# Substitutions in a minibinder against bis(5'-nucleosyl)-tetraphosphatase

## The starting design

The starting design was a 74-residue, three-helix minibinder set against a largely helical surface of the symmetrical bis(5'-nucleosyl)-tetraphosphatase from Eubacteriales. All structures and binding effects described here were computed by a prediction model, and none was measured in the laboratory.

Target sequence: MNVAEACYDLAERFDADKKRCYLAGLLHDIMKEDLPESQRQMTIDSGMAPDPAEIDTPALWHAVAGAAFVRDKLGITDEEILAGIRFHTIGCAKMTKLEKIVYLGDMISAERSYKDVDKFRKICRDDLDKAMSVALIYNIGDVCKKCGYLPRYTFEAYNYYLKYNKNKESL

Starting binder sequence: MRIFFDWLRRRARRGGRKGSKKEREALIRLLRQFERAREELERRFGDDDEVEKIIEKLDDIAEEIEEIIEELER

Predicted starting complex, target first:
């Protein structure tokens, strides 16, 4: 539940809706422990336009399955909350404030300990759009190092947010 | 709804005795995750009508997961 608290704190800092951001952060991984074949099938049946890279990448299934579960079983029709959960792993272009908060909250929650996480937390607290660019650079680098599939949404997000990172900061 | 739980039951049963124990352990972790989410929602927003409805649905789903876990233990 550290991600929910990170989302709440970012929402407070950026004058976003703290309840909605907390709820999206809390539910972002609600289906993480579901059976993999169930996650995959829910992703396929989601109606959320999963990218072929997502269908072929088990680590990405819980985000789409989670959003579908939250919509269909919890009855949450708030499209920003659903998109925040849906895209919290891969990002997308033109994310709303709530959606960026969920993406970034997942990367900076209190249990995270990767190199430069404290530097990145400071960036997140200062500028959400710059933080998205820094995050996408880091995550795409990791995908490439692991020879993983790169979703089209992620590529488009990277191109969209790069303009907010004029100092070309990276982790 | 019924599609999610029906699929889960069919998948768990097709795994056989060894597969069903692994799947039961995953469902127990999922149940714990639902219980933690419920607790945090109640702690932060227990008086909120919208959140109360979400908690009720989480409780209903957790109950169905418990039933599936029990079926897998047989």
């Amino acid at each position: 539940m550290n991600v929910a608290e990170a989302c709440y704190d970012l929402a407070e800092r950026f004058d976003a809706d703290k309840k909605r951001c907390y709820l999206a952060g809390l539910l972002h991984d609600i289906m993480k422990e579901d059976l993999p074949e169930s996650q995959r099938q829910m992703t396929i049946d989601s109606g959320m336009a999963p990218d072929p890279a997502e269908i072929d990448t088990p680590a990405l299934w819980h985000a789409v399955a989670g959003a579908a579960f939250v919509r269909d079983k919890l009855g949450i029709t708030d499209e920003e909350i659903l998109a925040g959960i849906r895209f919290h792993t891969i990002g997308c272009a033109k994310m709303t404030k709530l959606e960026k908060i969920v993406y970034l909250g997942d990367m900076i929650s209190a249990e995270r300990s990767y190199k430069d996480v404290d530097k990145f937390r400071k960036i997140c607290r200062d500028d959400l759009d710059k933080a998205m660019s820094v995050a996408l650079i880091y995550n795409i680098g990791d995908v490439c190092k692991k020879c993983g599939y790169l979703p089209r949404y992620t590529f488009e997000a990277y191109n969209y947010y790069l303009k907010y990172n004029k100092n070309k900061e990276s982790l | 709804m019924r599609i999610f739980f029906d699929w889960l039951r069919r998948r768990a049963r097709r795994g056989g005795r060894k597969g069903s124990k692994k799947e039961r352990e995953a469902l127990i972790r999922l149940l714990r995750q639902f219980e933690r989410a419920r607790e945090e929602l109640e702690r932060r927003f227990g008086d909120d009508d919208e959140v109360e409805k979400i908690i009720e649905k989480l409780d209903d789903i957790a109950e169905e997961i418990e039933e599936i876990i029990e079926e897998l233990e047989r």

The binder's second helix supplied most of the interface, laying L30, F34, A37, L41 and F45 along a mostly nonpolar strip that included target Y22, L23, L26, I30 and M31. Its third helix covered target F69, K73, L74 and I76, while its N-terminal loop and first helix reached target L35, E37, S38 and M42. Salt bridges to target E5, K19, E33 and E37 lined the edges.

## L30->Q/Q33->T

In the binder's second helix, L30 lay against target M31, E33 and D34, and Q33 touched target I30 and hydrogen-bonded to target D29. The modelled interaction got stronger, and this design became the running best.

Q30 kept the contact with target M31 and added a hydrogen bond to the backbone of target D34, while T33 retained only target I30. An amide may suit this polar loop, although either substitution could have produced the gain.

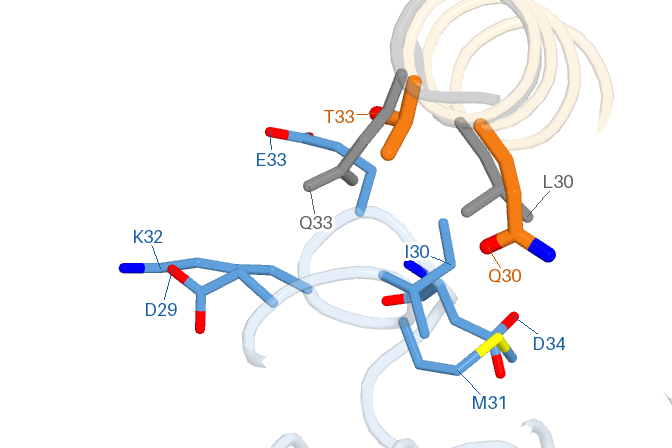
L30->Q/Q33->T beside target D29 to D34, with old side chains in gray, new ones in orange and target residues in blue. In every panel, a dashed line is a polar contact in that particular model; the description keeps to bonds found in a majority of the models.

## K57->E/L58->Y

Binder K57 and L58, in the third helix, both rested on target L74. Replacing them was predicted to diminish binding sharply.

Both new residues still touched target L74, and Y58 extended to target L27 and I30. The ring may have crowded a space suited to leucine, or the charge reversal may have been unfavorable.

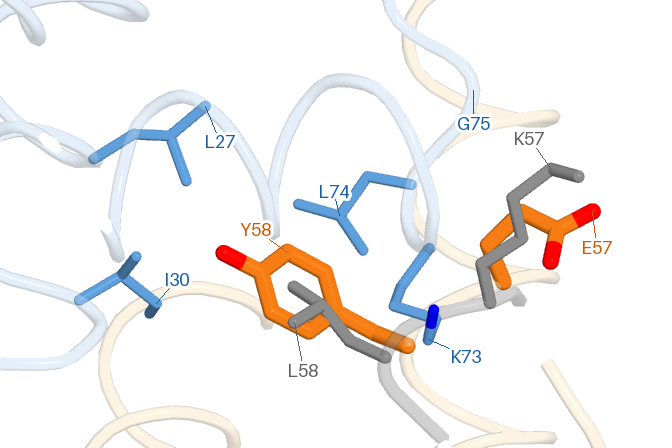
K57->E/L58->Y with target L27, I30, K73 and L74.

## R2->N/F45->Y

R2, in the binder's N-terminal loop, only grazed target K73, whereas F45, in the second helix, leaned on target K19 and Y22. The pair was predicted to be harmless, but brought no gain.

N2 stayed peripheral and Y45 kept the same partners, suggesting room for a hydroxyl on the ring.

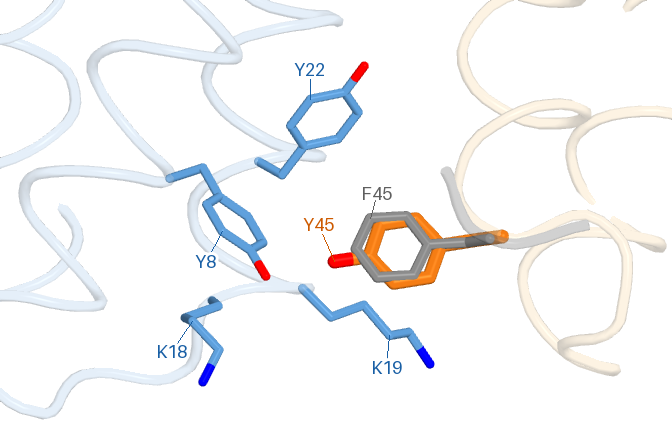
F45->Y near target Y8, K19 and Y22.

## L41->H/F45->A

Binder L41 covered target L23 and L26, one helical turn from the contact of F45 with target K19 and Y22. This design was far inferior by the score.

The model could not place it with confidence, so its contacts were unknown. Putting a polar ring against leucines while removing the neighboring aromatic group plausibly undermined the nonpolar interface.

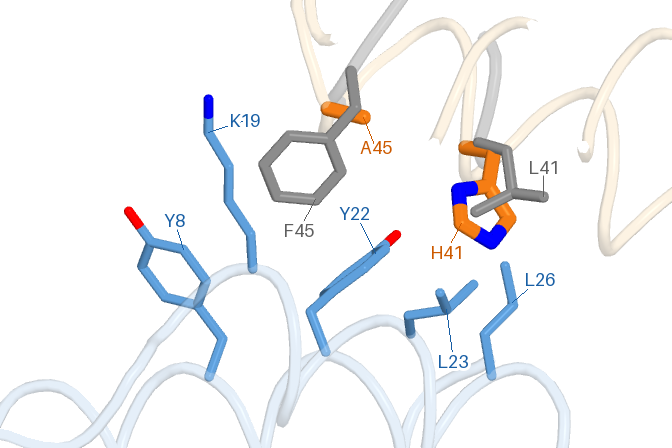
L41->H/F45->A with target K19, Y22, L23 and L26.

## A26->T/F45->Y

A26, in the binder's second helix, touched target L35, and F45 lay on target K19 and Y22. Predicted binding hardly moved.

T26 and Y45 preserved those contacts, so both sites apparently accepted a slightly larger, hydroxyl-bearing residue.

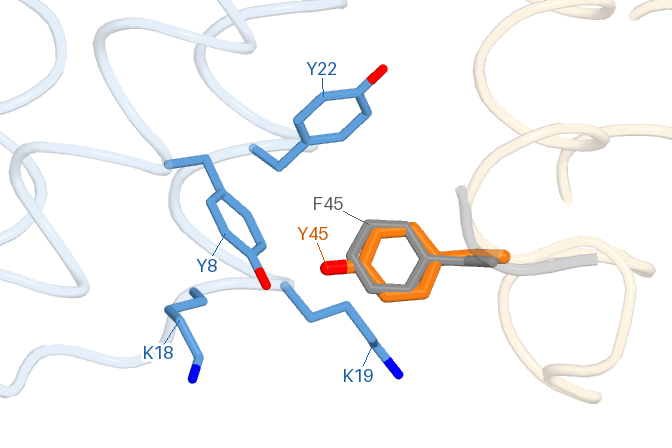
F45->Y alongside target Y8, K18, K19 and Y22.

## F4->Q/E23->R

The binder's loop residue F4 contacted target M42 and K73, and E23, in the second helix, contacted target L35. The result was about level with the running best by the score.

Q4 made no lasting contact, while R23 stayed on target L35. Binder R11 gained a salt bridge to target D34 and a hydrogen bond to target S38. These may have compensated, or the phenylalanine may have contributed little.

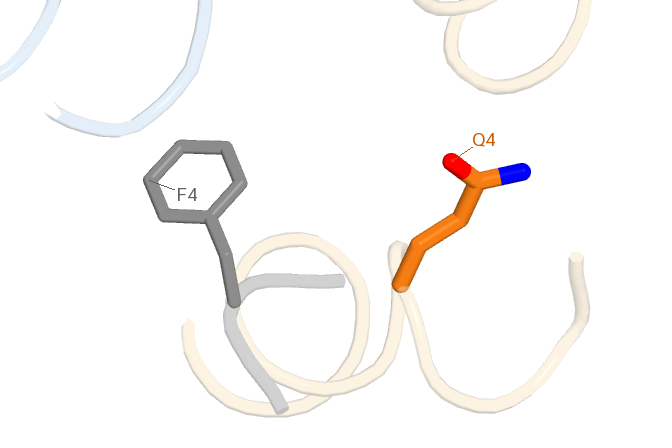
F4->Q, with the old binder overlaid on the new pose and no target residue near enough to draw.

## A37->I/R44->V

Along the binder's second helix, A37 touched target L26, while R44 formed a salt bridge with target E5 and lay against target Y8 and Y22. The modelled interaction was essentially unchanged.

I37 spread across target L26, L27 and I30, but V44 kept only target Y22. Added nonpolar burial might have offset the lost salt bridge, or both effects might have been small.

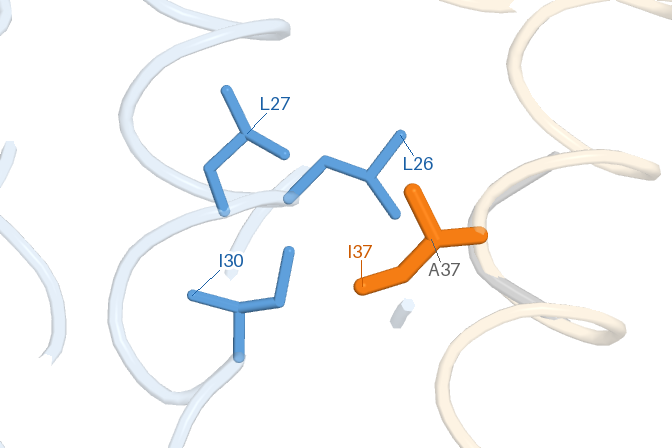
A37->I facing target L26, L27 and I30.

## R11->I/Q30->L

R11, in the binder's first helix, touched target L35 and paired with target E37. Binder Q30 contacted target M31 and hydrogen-bonded to the backbone of target D34. Together, the substitutions were predicted to be neutral.

I11 lay on target L35, E37 and S38, and binder R14 took over the salt bridge. L30 regained its original contacts without the hydrogen bond, so glutamine did not appear indispensable in this setting.

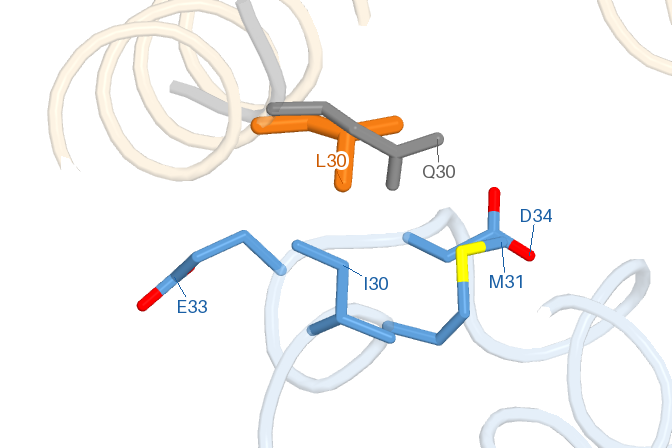
Q30->L beside target I30, M31, E33 and D34.

## K22->R/K57->Y

Binder K22, in the second helix, scarcely reached target L35, and K57 rested on target L74. No appreciable change in binding was predicted.

R22 settled against target L35 and formed a salt bridge with target E37, perhaps too exposed to add much. Y57 kept the contact with target L74, suggesting that a positive charge was not required there.

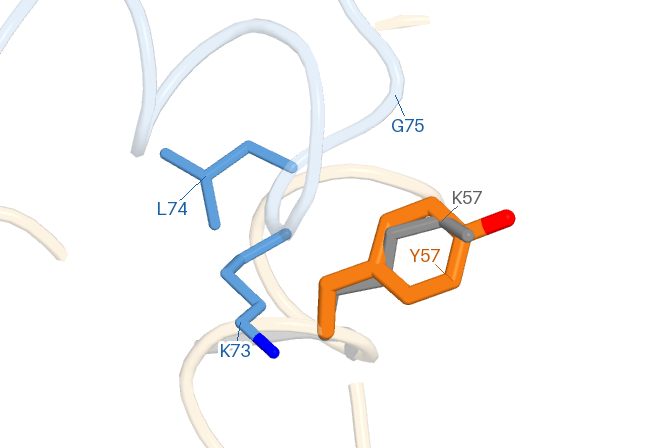
K57->Y near target K73, L74 and G75.

## R2->Q/K57->W

Binder R2 brushed target K73, and K57 sat on target L74. With both replaced, the modelled interaction got weaker.

Q2 had no stable partner, and W57 touched target K73 as well as L74. Since asparagine at 2 and tyrosine at 57 had been tolerated, the bulky indole was the likelier cause, though the contacts revealed no clear defect.

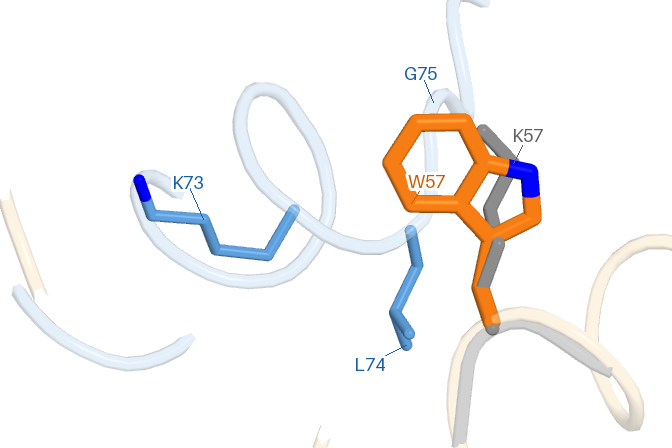
K57->W with target K73, L74 and G75.

## A37->I/E40->D

Binder A37 and E40, in the second helix, both touched target L26. E40 also hydrogen-bonded to target Y22 and lay near the like-charged target E5. The design was neither superior nor inferior by the score.

I37 again reached target L27 and I30. The shorter D40 kept the hydrogen bond and avoided target E5, but binder R43 lost its salt bridge to that residue, possibly cancelling any benefit.

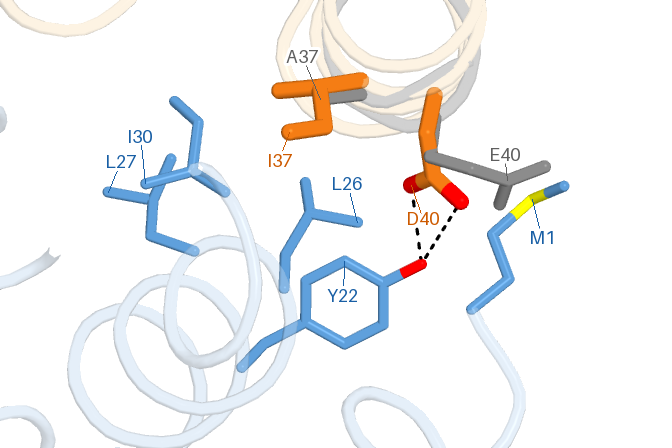
A37->I/E40->D among target M1, Y22, L26, L27 and I30.

## A37->E/F45->G

Binder A37 faced target L26, and F45 covered target K19 and Y22. These substitutions were predicted to be very harmful.

E37 placed a carboxylate against target L26 and I30, G45 made no persistent contact, and binder E50 lost its salt bridge to target K19. Burying a charge and swapping a ring for helix-destabilizing glycine could each have been costly.

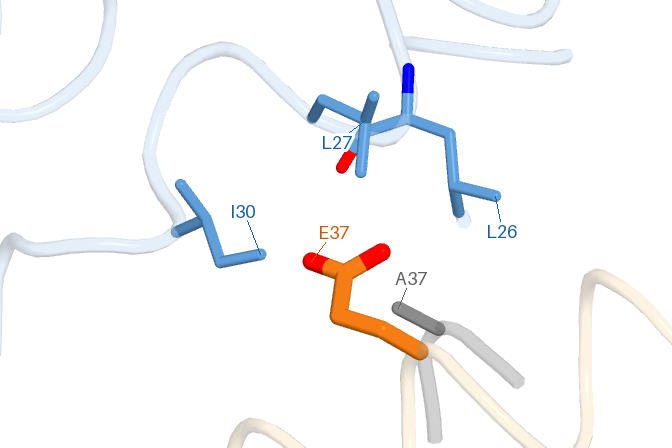
A37->E against target L26, L27 and I30.

## F4->I/I61->N

Binder F4 touched target M42 and K73, and I61, in the third helix, lay on target F69 and K73. The pair was predicted to boost binding and was carried forward in the new running best.

I4 nestled among target M42, A68, F69, D72 and K73, while binder I3 gained target D45 and binder F5 gained target F69 and K73. N61 kept its predecessor's partners and hydrogen-bonded to the backbone of target K73. A better-seated loop and the new bond were both plausible contributors.

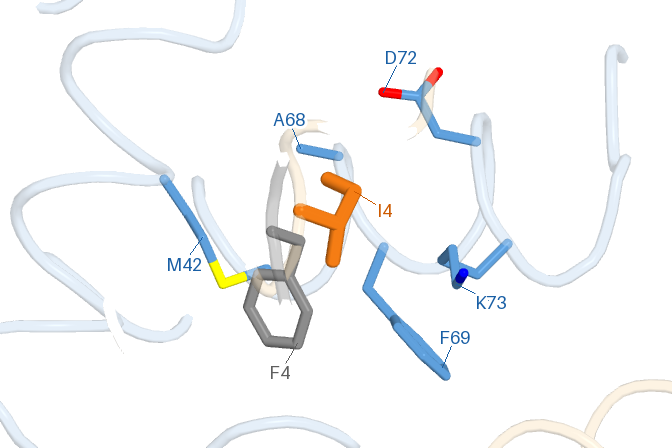
F4->I with target M42, A68, F69, D72 and K73, the old binder overlaid on the new pose.

## Q30->W/T33->M

Binder Q30 now hydrogen-bonded to the backbone of target I30, E33 and D34, while T33 touched target I30. The modelled interaction became much weaker.

W30 kept only the bond to target I30 and reached target F69, and M33 spread to target D29 and E33. Binder I4 lost target A68 and F69. Because leucine had been tolerated at 30 earlier, excess bulk seemed a better explanation than lost hydrogen bonds alone.

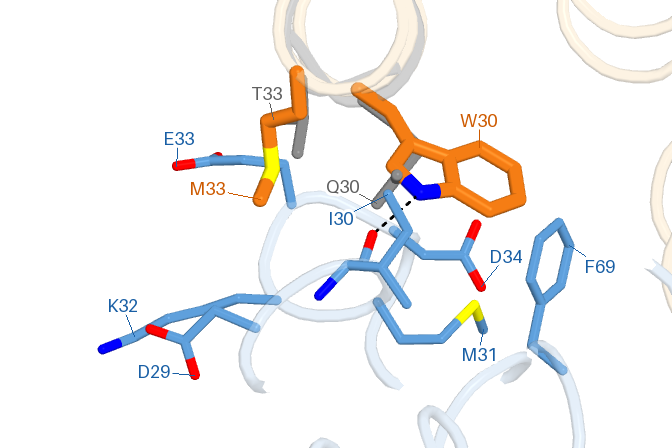
Q30->W/T33->M beside target D29 to D34 and F69.

## I4->Y/F34->L

Binder I4 occupied the site between target M42 and F69, and F34, in the second helix, covered target I30, M31 and F69. This design was inferior by the score.

Y4 kept target M42 but turned toward target M31 and D34, hydrogen-bonding to the latter, and L34 lost target M31. Binder I3 and F5 also shed contacts, suggesting that the loop had been unseated.

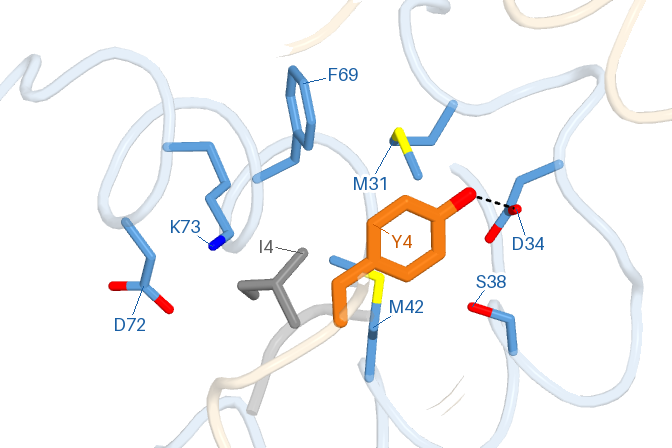
I4->Y with target M31, D34, M42, F69 and K73.

## E40->R/F45->Y

Binder E40 touched target M1 and L26 and hydrogen-bonded to target Y22, next to which F45 also met target K19. Predicted binding stayed much the same.

R40 kept the packing without the hydrogen bond, and Y45 again matched phenylalanine. The sign of the charge at 40 apparently mattered little.

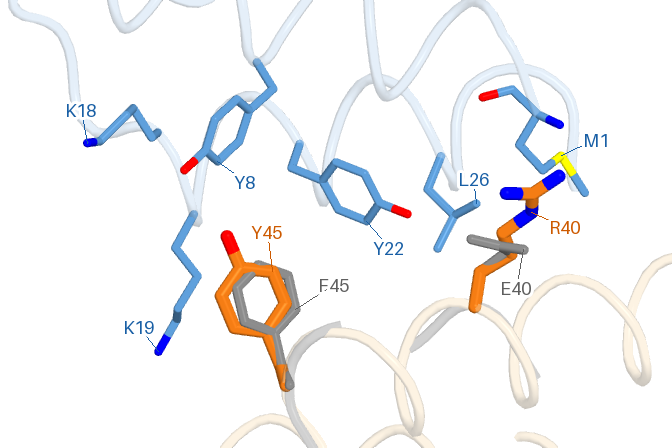
E40->R/F45->Y near target M1, K19, Y22 and L26.

## I4->Y/S20->R

Binder I4 lay among target M42, A68, F69, D72 and K73, whereas S20, in the second helix, had no regular target partner. The substitutions were predicted to diminish binding.

R20 remained out of contact. Y4 again shifted toward target M31 and D34, and binder I3 and F5 lost target D45 and F69, respectively. The repeated pattern implicated the tyrosine.

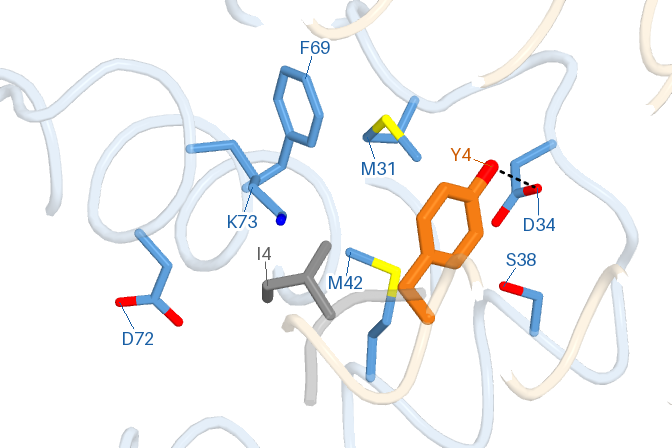
I4->Y amid target M31, D34, S38, M42 and F69.

## The final design

The best design overall carried F4->I/L30->Q/Q33->T/I61->N. It was far superior to the start by the score, and its interface was predicted with confidence.

Final binder sequence: MRIIFDWLRRRARRGGRKGSKKEREALIRQLRTFERAREELERRFGDDDEVEKIIEKLDDNAEEIEEIIEELER

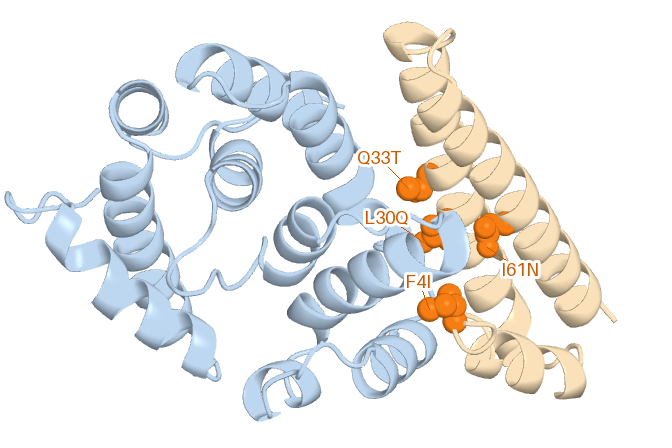
The final complex, with the target in pale blue, the binder in pale orange and side chains that differ from the start as orange spheres.

## What the target wants from a binder

The predictions favored a nonpolar face over the strip from target Y22 to M31, carried by binder F34, a nonpolar alanine or isoleucine at 37, L41, and phenylalanine or tyrosine at 45. Binder I54 and L58 extended this face to target I76 and L74. At binder position 4, isoleucine suited the site between target M42 and F69 better than tyrosine. The favored design also offered amides to the target backbone, from Q30 near target D34 and from N61 at target K73, and had a compact threonine at 33. Charges at binder positions 11, 22, 23, 40 and 44 could be altered with little predicted effect.

Since substitutions came in pairs, individual assignments remain inferences. The predictions argued against losing the ring at binder position 45, placing polar or charged groups at 37 and 41, and introducing large aromatic residues at 4, 30 and 58 or tryptophan at 57.